Nanobody design against a CZB domain-containing protein

The target was a CZB domain-containing protein from Cytophagales.

Target sequence: MDKIAKQDLIHAKAKHYVFKSKLRAYLEGSTEVSEAILADHNACVLGKWINEVGKVKYDRYTEIAELDTIHQRIHSTAREIIELKKKGEQKAIEAKMTTVNKIGGEIIEKIDELSDRLSEGTI

Starting nanobody, numbered sequentially along the chain: QVQLVETGGGLVQAGGSLRLSCAASGRTISKYAMAWFRQAPGTEREFVALITHDGNIEYADSVKGRFVISRDNDKNMAYLQMNSLKSEDTAIYYCGASSSFFDDLLRHPDSYQYWGQGTQVTVSS

In silico complex, binder last:
């Protein structure tokens, strides 16, 4: 795997953890976190990476389309959490957070699968 | 992607000890949180112990001081040393692995992407 590809994947993971930090801050009452960044996968820094780097450089790998789909799911779940927070439904938020935790891990797994594909080389 | 296989279960007298092993294949466990859950007939999976990828450990109150979780990333193994076993420890023990996103949610079985098939532990009185 060349150094540029390794760097791209490190950046993708880092951008995924930005979502983690913003969601937690939003739930803790931060007014600095835009609901749009949580609710819209295209406004998220990982979403921008998928569209601007992933699909441009790595479109030949099915893992990019799969990552895009899983990433949309985490933002769909975040939209539900935002609505539950507005209603004060704390126990339902906790249940949805376990779903976010699982989907967040699936995103990490998909990035690692792409890393494995790139490490197998290309012809 | 990750396959987990538990071994080390069996029949033991109360007060005895067992050591459970969880062998992973497919990927190194170094980036995963590893956990043990257990399930008795007619119940849901109950959290027993977890160890995060960076070595933080948590136990259920019912096993604290009696059970020790550990990991060996070089051998791709996780372990559960079970001491001072009681009849209420009788269950199928499952090893789980999570690409943990939020570490404070790892006591929930829904946070885990991979599970083994389980190993039976039976504690006779």
């Amino acid at each position: 795997m060349d150094k540029i590809a390794k760097q791209d994947l490190i950046h993708a993971k880092a951008k995924h953890y930005v979502f983690k930090s913003k969601l937690r801050a939003y739930l803790e009452g931060s007014t600095e976190v835009s609901e749009a960044i949580l609710a819209d996968h295209n406004a998220c820094v990982l979403g921008k990476w998928i569209n601007e780097v992933g699909k441009v450089k790595y479109d030949r790998y099915t893992e990019i389309a799969e990552l895009d789909t899983i990433h949309q799911r985490i933002h769909s779940t975040a939209r539900e959490i935002i609505e539950l927070k507005k209603k004060g439904e704390q126990k339902a938020i906790e249940a949805k957070m376990t779903t976010v935790n699982k989907i967040g891990g699936e995103i990490i797994e998909k990035i690692d699968e792409l890393s494995d594909r790139l490490s197998e080389g290309t012809i | 992607q990750v396959q987990l296989v538990e071994t080390g279960g069996g029949l033991v007298q109360a007060g005895g000890s067992l050591r459970l092993s969880c062998a992973a294949s497919g990927r190194t466990i170094s980036k995963y949180a590893m956990a043990w859950f257990r399930q008795a007939p007619g119940t849901e999976r109950e959290f027993v112990a977890l160890i995060t990828h960076d070595g933080n450990i948590e136990y259920a109150d019912s096993v604290k001081g009696r059970f020790v979780i550990s990991r060996d990333n070089d051998k791709n193994m996780a372990y559960l040393q079970m001491n001072s076993l009681k009849s209420e420890d009788t269950a199928i023990y499952y090893c789980g692995a999570s690409s943990s996103f939020f570490d404070d949610l790892l006591r929930h079985p829904d946070s885990y992407q991979y599970w083994g098939q389980g190993t039976q532990v039976t504690v006779s009185s």

All structures and binding outcomes here were computed predictions, with no experimental measurement behind them.

1. The first candidate carried R27A in CDR1, and predicted binding was greatly reduced relative to the starting design, the initial reference. Binder R27 had formed salt bridges with target D112 and D116 and a hydrogen bond to the D112 backbone. The candidate could not be placed reliably on the target, plausibly because alanine has neither the reach nor the charge to engage that acidic patch.

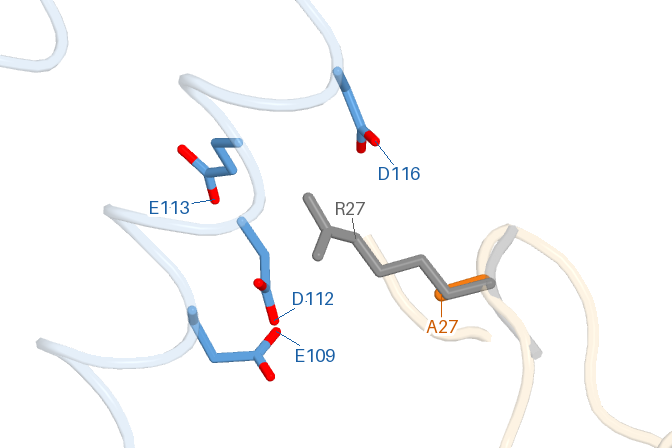
R27A overlaid on the earlier pose near target D112 and D116, with the old side chain gray, the new one orange and target residues blue. These views use one predicted model apiece and draw its polar contacts as dashes; the discussion ignores those that don't recur across predictions.

2. R27Y+Q113L, spanning CDR1 and CDR3, sharply reduced predicted binding. Tyrosine removed the charge at binder position 27, while leucine lacked the amide with which binder Q113 had hydrogen-bonded to the backbone of target K102. No dependable complex emerged, and either loss could have been responsible.

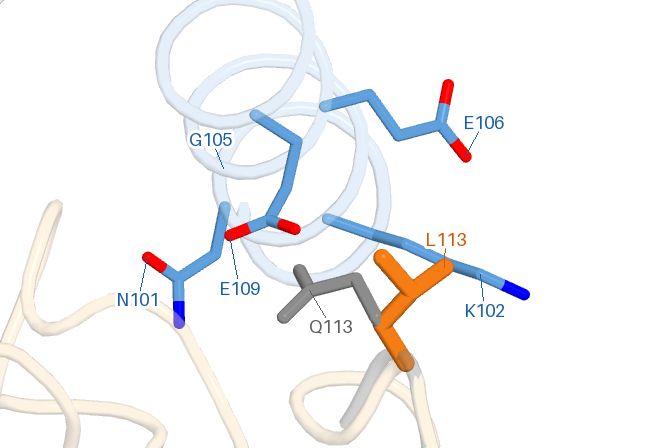
Q113L overlaid on the earlier pose, beside target K102, E106 and E109.

3. With S100M+S111N in CDR3, predicted binding was greatly reduced. Binder S100 had only grazed target Y17, N101 and I108, whereas binder S111 had hydrogen-bonded to target N101. Larger side chains might have crowded the loop or disturbed that bond, but the new arrangement was uncertain and the effects of the edits could not be separated.

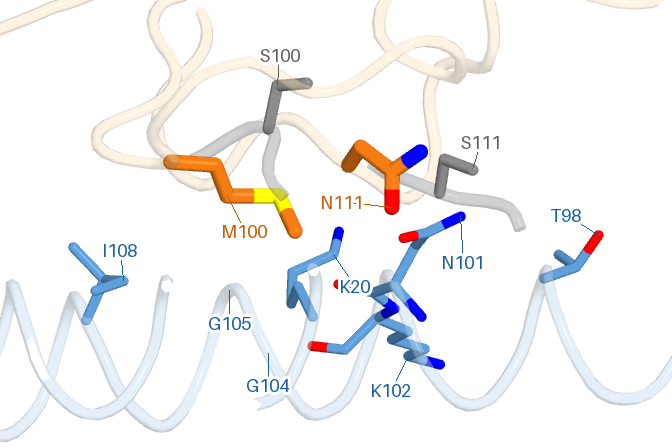
S100M+S111N with target residues including T98, N101 and I108.

4. F101N in CDR3 brought a large reduction in predicted binding. The binder's phenylalanine had nestled among target H16, Y17, F19, K20, V100, N101 and G104, with its backbone hydrogen-bonded to K20 and N101. A small polar side chain probably could not fill this site between helices, and the candidate found no convincing binding position.

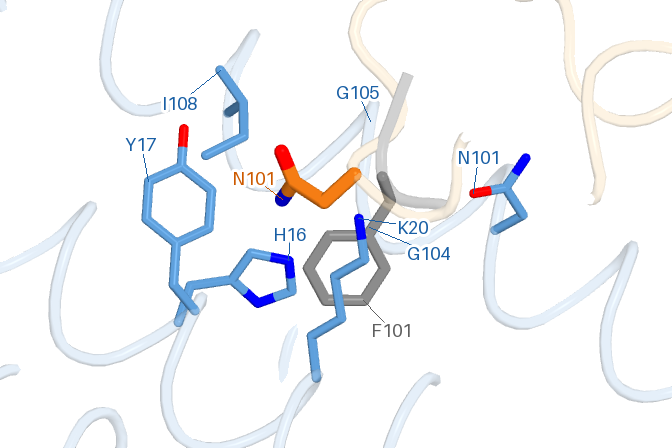
Binder edit F101N among target H16, Y17, K20, N101 and G104.

5. Predicted binding was reduced by L106R in CDR3. The leucine had lightly touched target N101, and the arginine found no stable partner. Elsewhere, binder R27 lost its packing against target D112, and binder S99 lost its hydrogen bond and packing with target E109. These indirect losses suggested that the leucine helped to position the loop.

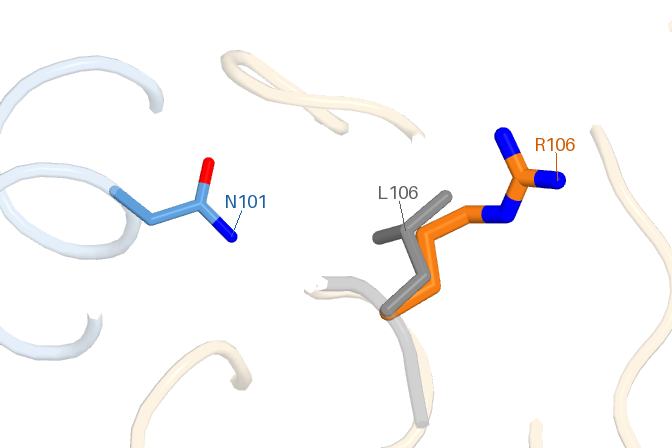
L106R beside target N101.

6. The CDR3 edit S100D left predicted binding greatly reduced. The serine had made only glancing contacts, and the candidate's placement was too uncertain to reveal a cause. One possibility was that a carboxylate was costly to accommodate so close to the interface without a compensating partner.

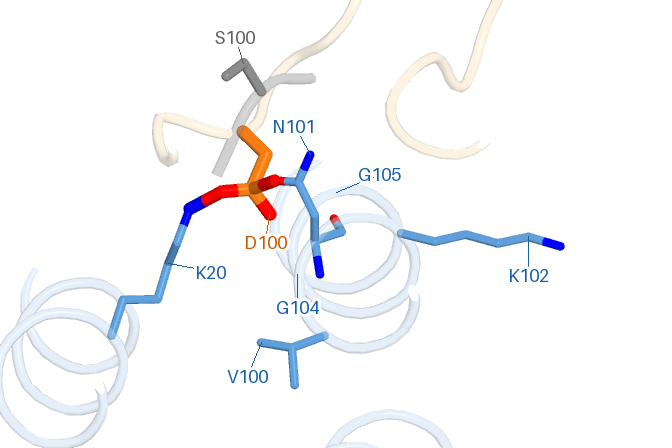
Binder edit S100D near target K20, N101 and G104.

7. For R27Q+S100Y, predicted binding was again greatly reduced, so the starting design remained the reference. Glutamine could not reproduce the salt bridges to target D112 and D116, and tyrosine added bulk next to binder F101. No reliable pose was available to distinguish these explanations.

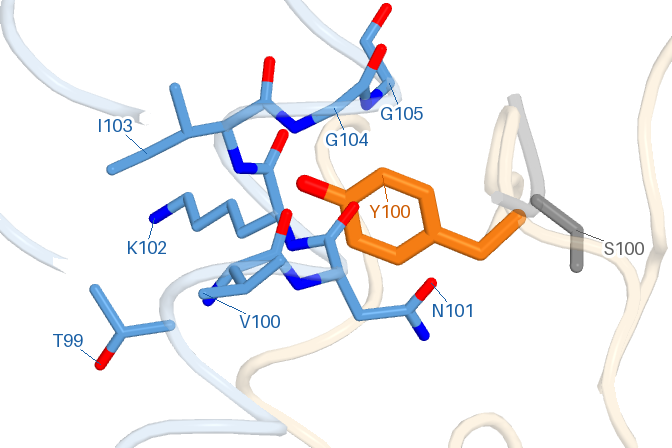
Binder edit S100Y overlaid on the earlier pose, near target N101, G104 and G105.

8. D110N in CDR3 improved predicted binding, and this candidate became the reference. Both the old and new residues merely brushed target T98 and K102, and binder R27 lost its packing against target D112, so the contacts did not explain the gain. Removing a negative charge while keeping a similar shape might have benefited the loop itself.

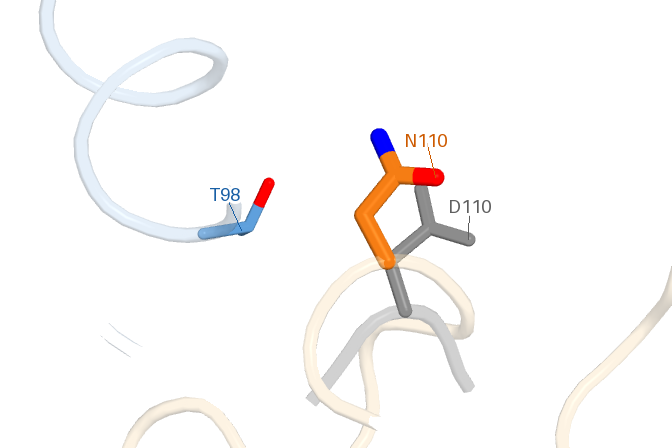
D110N beside target T98.

9. Adding S99V in CDR3 improved predicted binding, and the edit was carried forward. In the reference, binder S99 had rested against target G105 alone, whereas valine also lay against I108 and E109. Its branched, nonpolar side chain probably made better use of the space that glycine left on the helix surface.

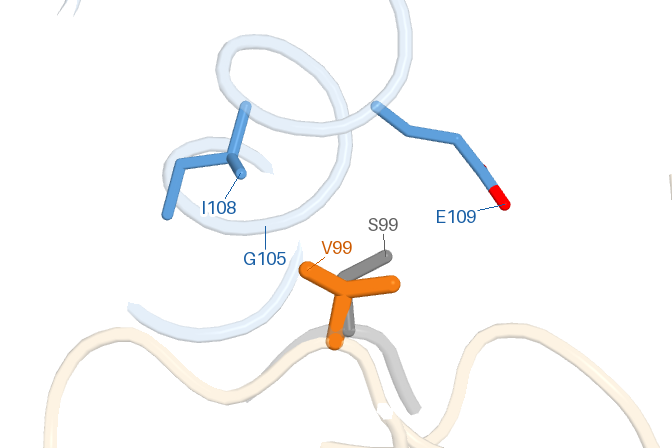
S99V with target G105, I108 and E109.

10. Predicted binding was improved by S100M+Q113R in CDR3, and both edits entered the reference. Binder Q113 had lain against target K102 and hydrogen-bonded to its backbone. Arginine gave up that bond but packed against target K102 and E106 and formed salt bridges with E106 and E109, a likely source of the gain. Binder M100 only skimmed target I108. Meanwhile, binder F101 lost its packing with target F19 and V100 and its backbone hydrogen bond to target N101.

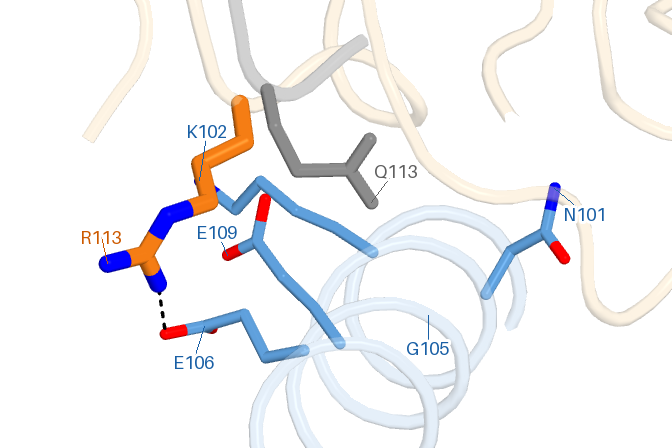
Q113R with target K102, E106 and E109.

11. F101Y+Y112H in CDR3 left predicted binding essentially unchanged, and the reference was kept. Binder Y101 retained most of the aromatic packing, though not with target N101, and added hydrogen bonds to target H16 and the backbones of H16 and K20. Binder position 112 stayed in marginal contact with target K102. The new bonds might only have repaid the cost of taking a hydroxyl out of water, or the edits might have offset each other.

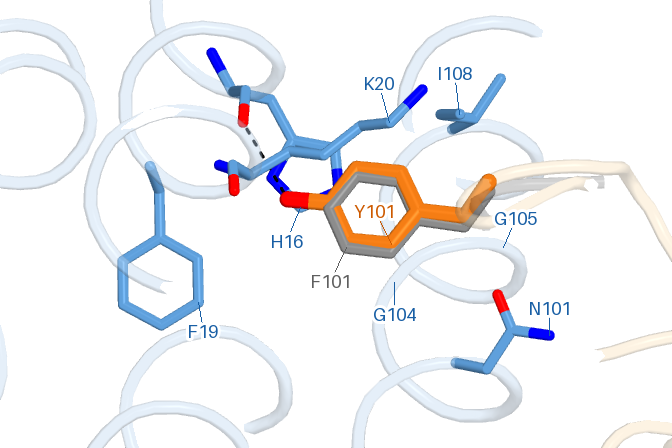
Binder edit F101Y among target H16, K20, N101 and G104.

12. After the reversion M100S, predicted binding was about the same, so the reference kept methionine. Either residue scarcely reached target I108, although with serine, binder F101 regained its packing with target F19 and its backbone bond to target N101. This result pointed to Q113R as the useful edit in candidate 10. It also cast suspicion on S111N in candidate 3, though the surrounding sequence had differed there.

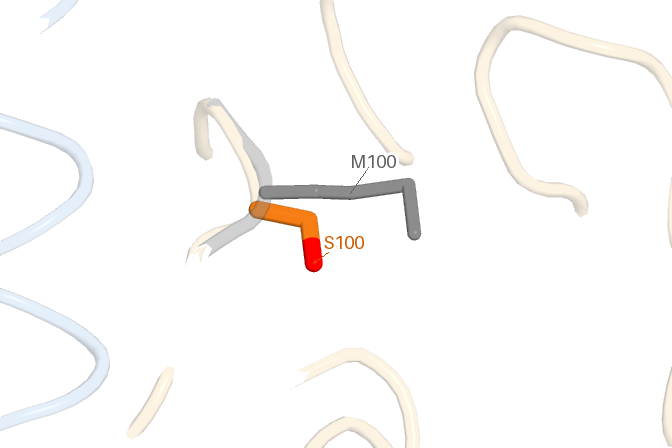
M100S, with no target residue near enough to be drawn.

13. N110V in CDR3 greatly reduced predicted binding. The asparagine had hardly touched target T98 and K102, yet the valine candidate had no trustworthy pose, so direct contacts offered little explanation. Aspartate and asparagine both suit tight turns, and the branched, nonpolar valine might have disfavored a loop shape that they allowed.

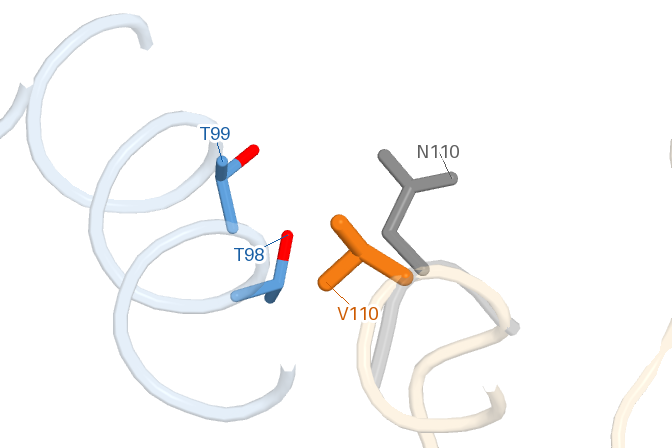
N110V overlaid on the earlier pose, near target T98 and T99.

14. With Y32M in CDR1, predicted binding was reduced. Binder Y32 had both leaned against target E109 and hydrogen-bonded to it, while methionine made only faint contact. The ring and its hydroxyl seemed better matched to this glutamate than a flexible side chain with no hydrogen-bond donor.

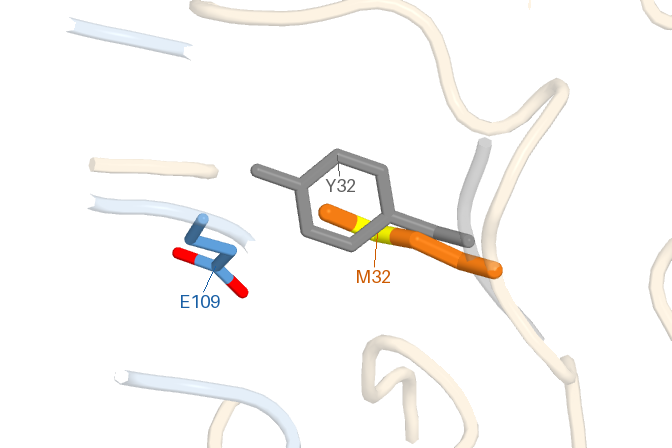
Y32M beside target E109.

15. A large reduction in predicted binding followed Y112G in CDR3. Binder Y112 had made only slight contact with target K102, but without it the complex could not be modelled with confidence. The ring probably supported the nanobody's own loop, a role that histidine could have filled in candidate 11 and glycine could not.

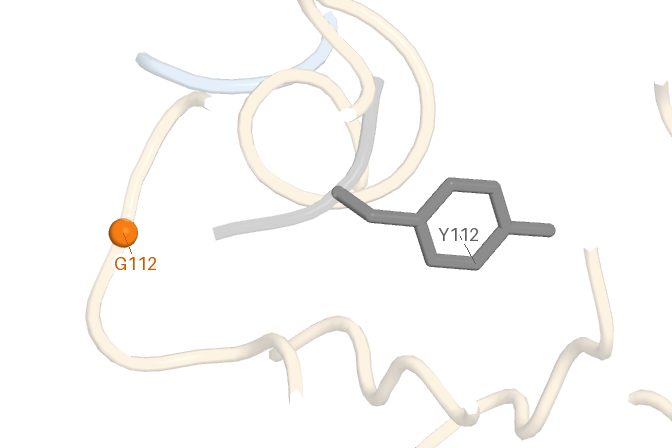
Y112G overlaid on the earlier pose, with no target residue near enough to be drawn.

16. R27L+V99D, in CDR1 and CDR3, greatly reduced predicted binding. In the reference, binder R27 had formed a salt bridge with target D116, and binder V99 had fitted against target G105, I108 and E109. Leucine removed the positive charge, and aspartate would have brought a negative one close to E109. Either could have done the damage, and the candidate's binding position remained unresolved.

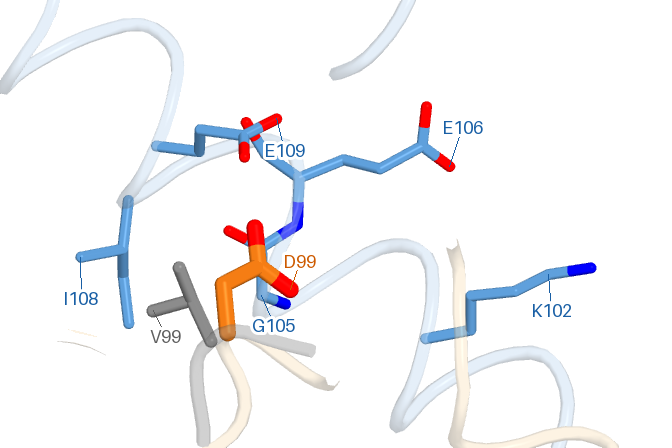
V99D overlaid on the earlier pose, near target G105, I108 and E109.

The best design overall was candidate 10, which carried S99V+S100M+D110N+Q113R. Its predicted binding was greatly improved over the start, and its interface was modelled with confidence.

Final sequence: QVQLVETGGGLVQAGGSLRLSCAASGRTISKYAMAWFRQAPGTEREFVALITHDGNIEYADSVKGRFVISRDNDKNMAYLQMNSLKSEDTAIYYCGASVMFFDDLLRHPNSYRYWGQGTQVTVSS

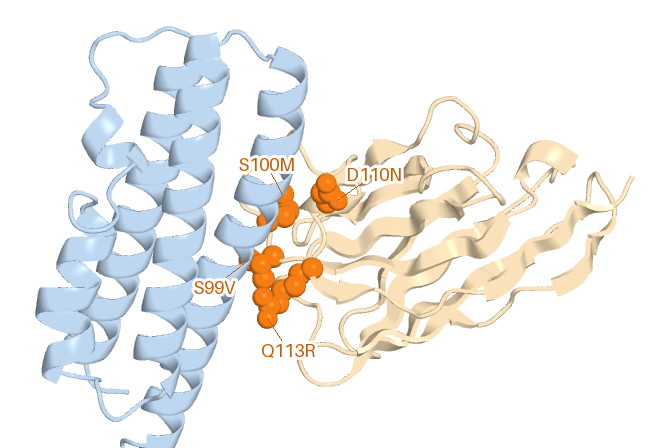
The whole final complex, with the target pale blue, the binder pale orange and side chains that differ from the start as orange spheres.

Against this target, the predictions favored a CDR3 that laid nonpolar side chains across the helices. An aromatic ring at binder position 101 suited the site around target H16, Y17, K20 and G104, and a small branched residue at binder position 99 suited target G105 and I108. Binder F102 and L105 covered target M97 and N101, although neither was tested by an edit.

Around this core, the predictions favored positive charges and hydrogen-bond donors facing the target's acidic residues. Binder R27 paired with target D116, binder R113 with target E106 and E109, and binder Y32 with target E109. Binder S111 supplied a hydrogen bond to target N101. The unedited binder residues K31, D104 and Y114 added modelled links to target D112, R24 and E109, respectively.

Positions with little direct contact mattered too: the predictions favored leucine at binder position 106, asparagine at 110, a ring at 112, and serine or methionine at 100. They disfavored asparagine at binder position 101, methionine at 32, aspartate at 100, arginine at 106, valine at 110 and glycine at 112, along with every candidate that gave up R27.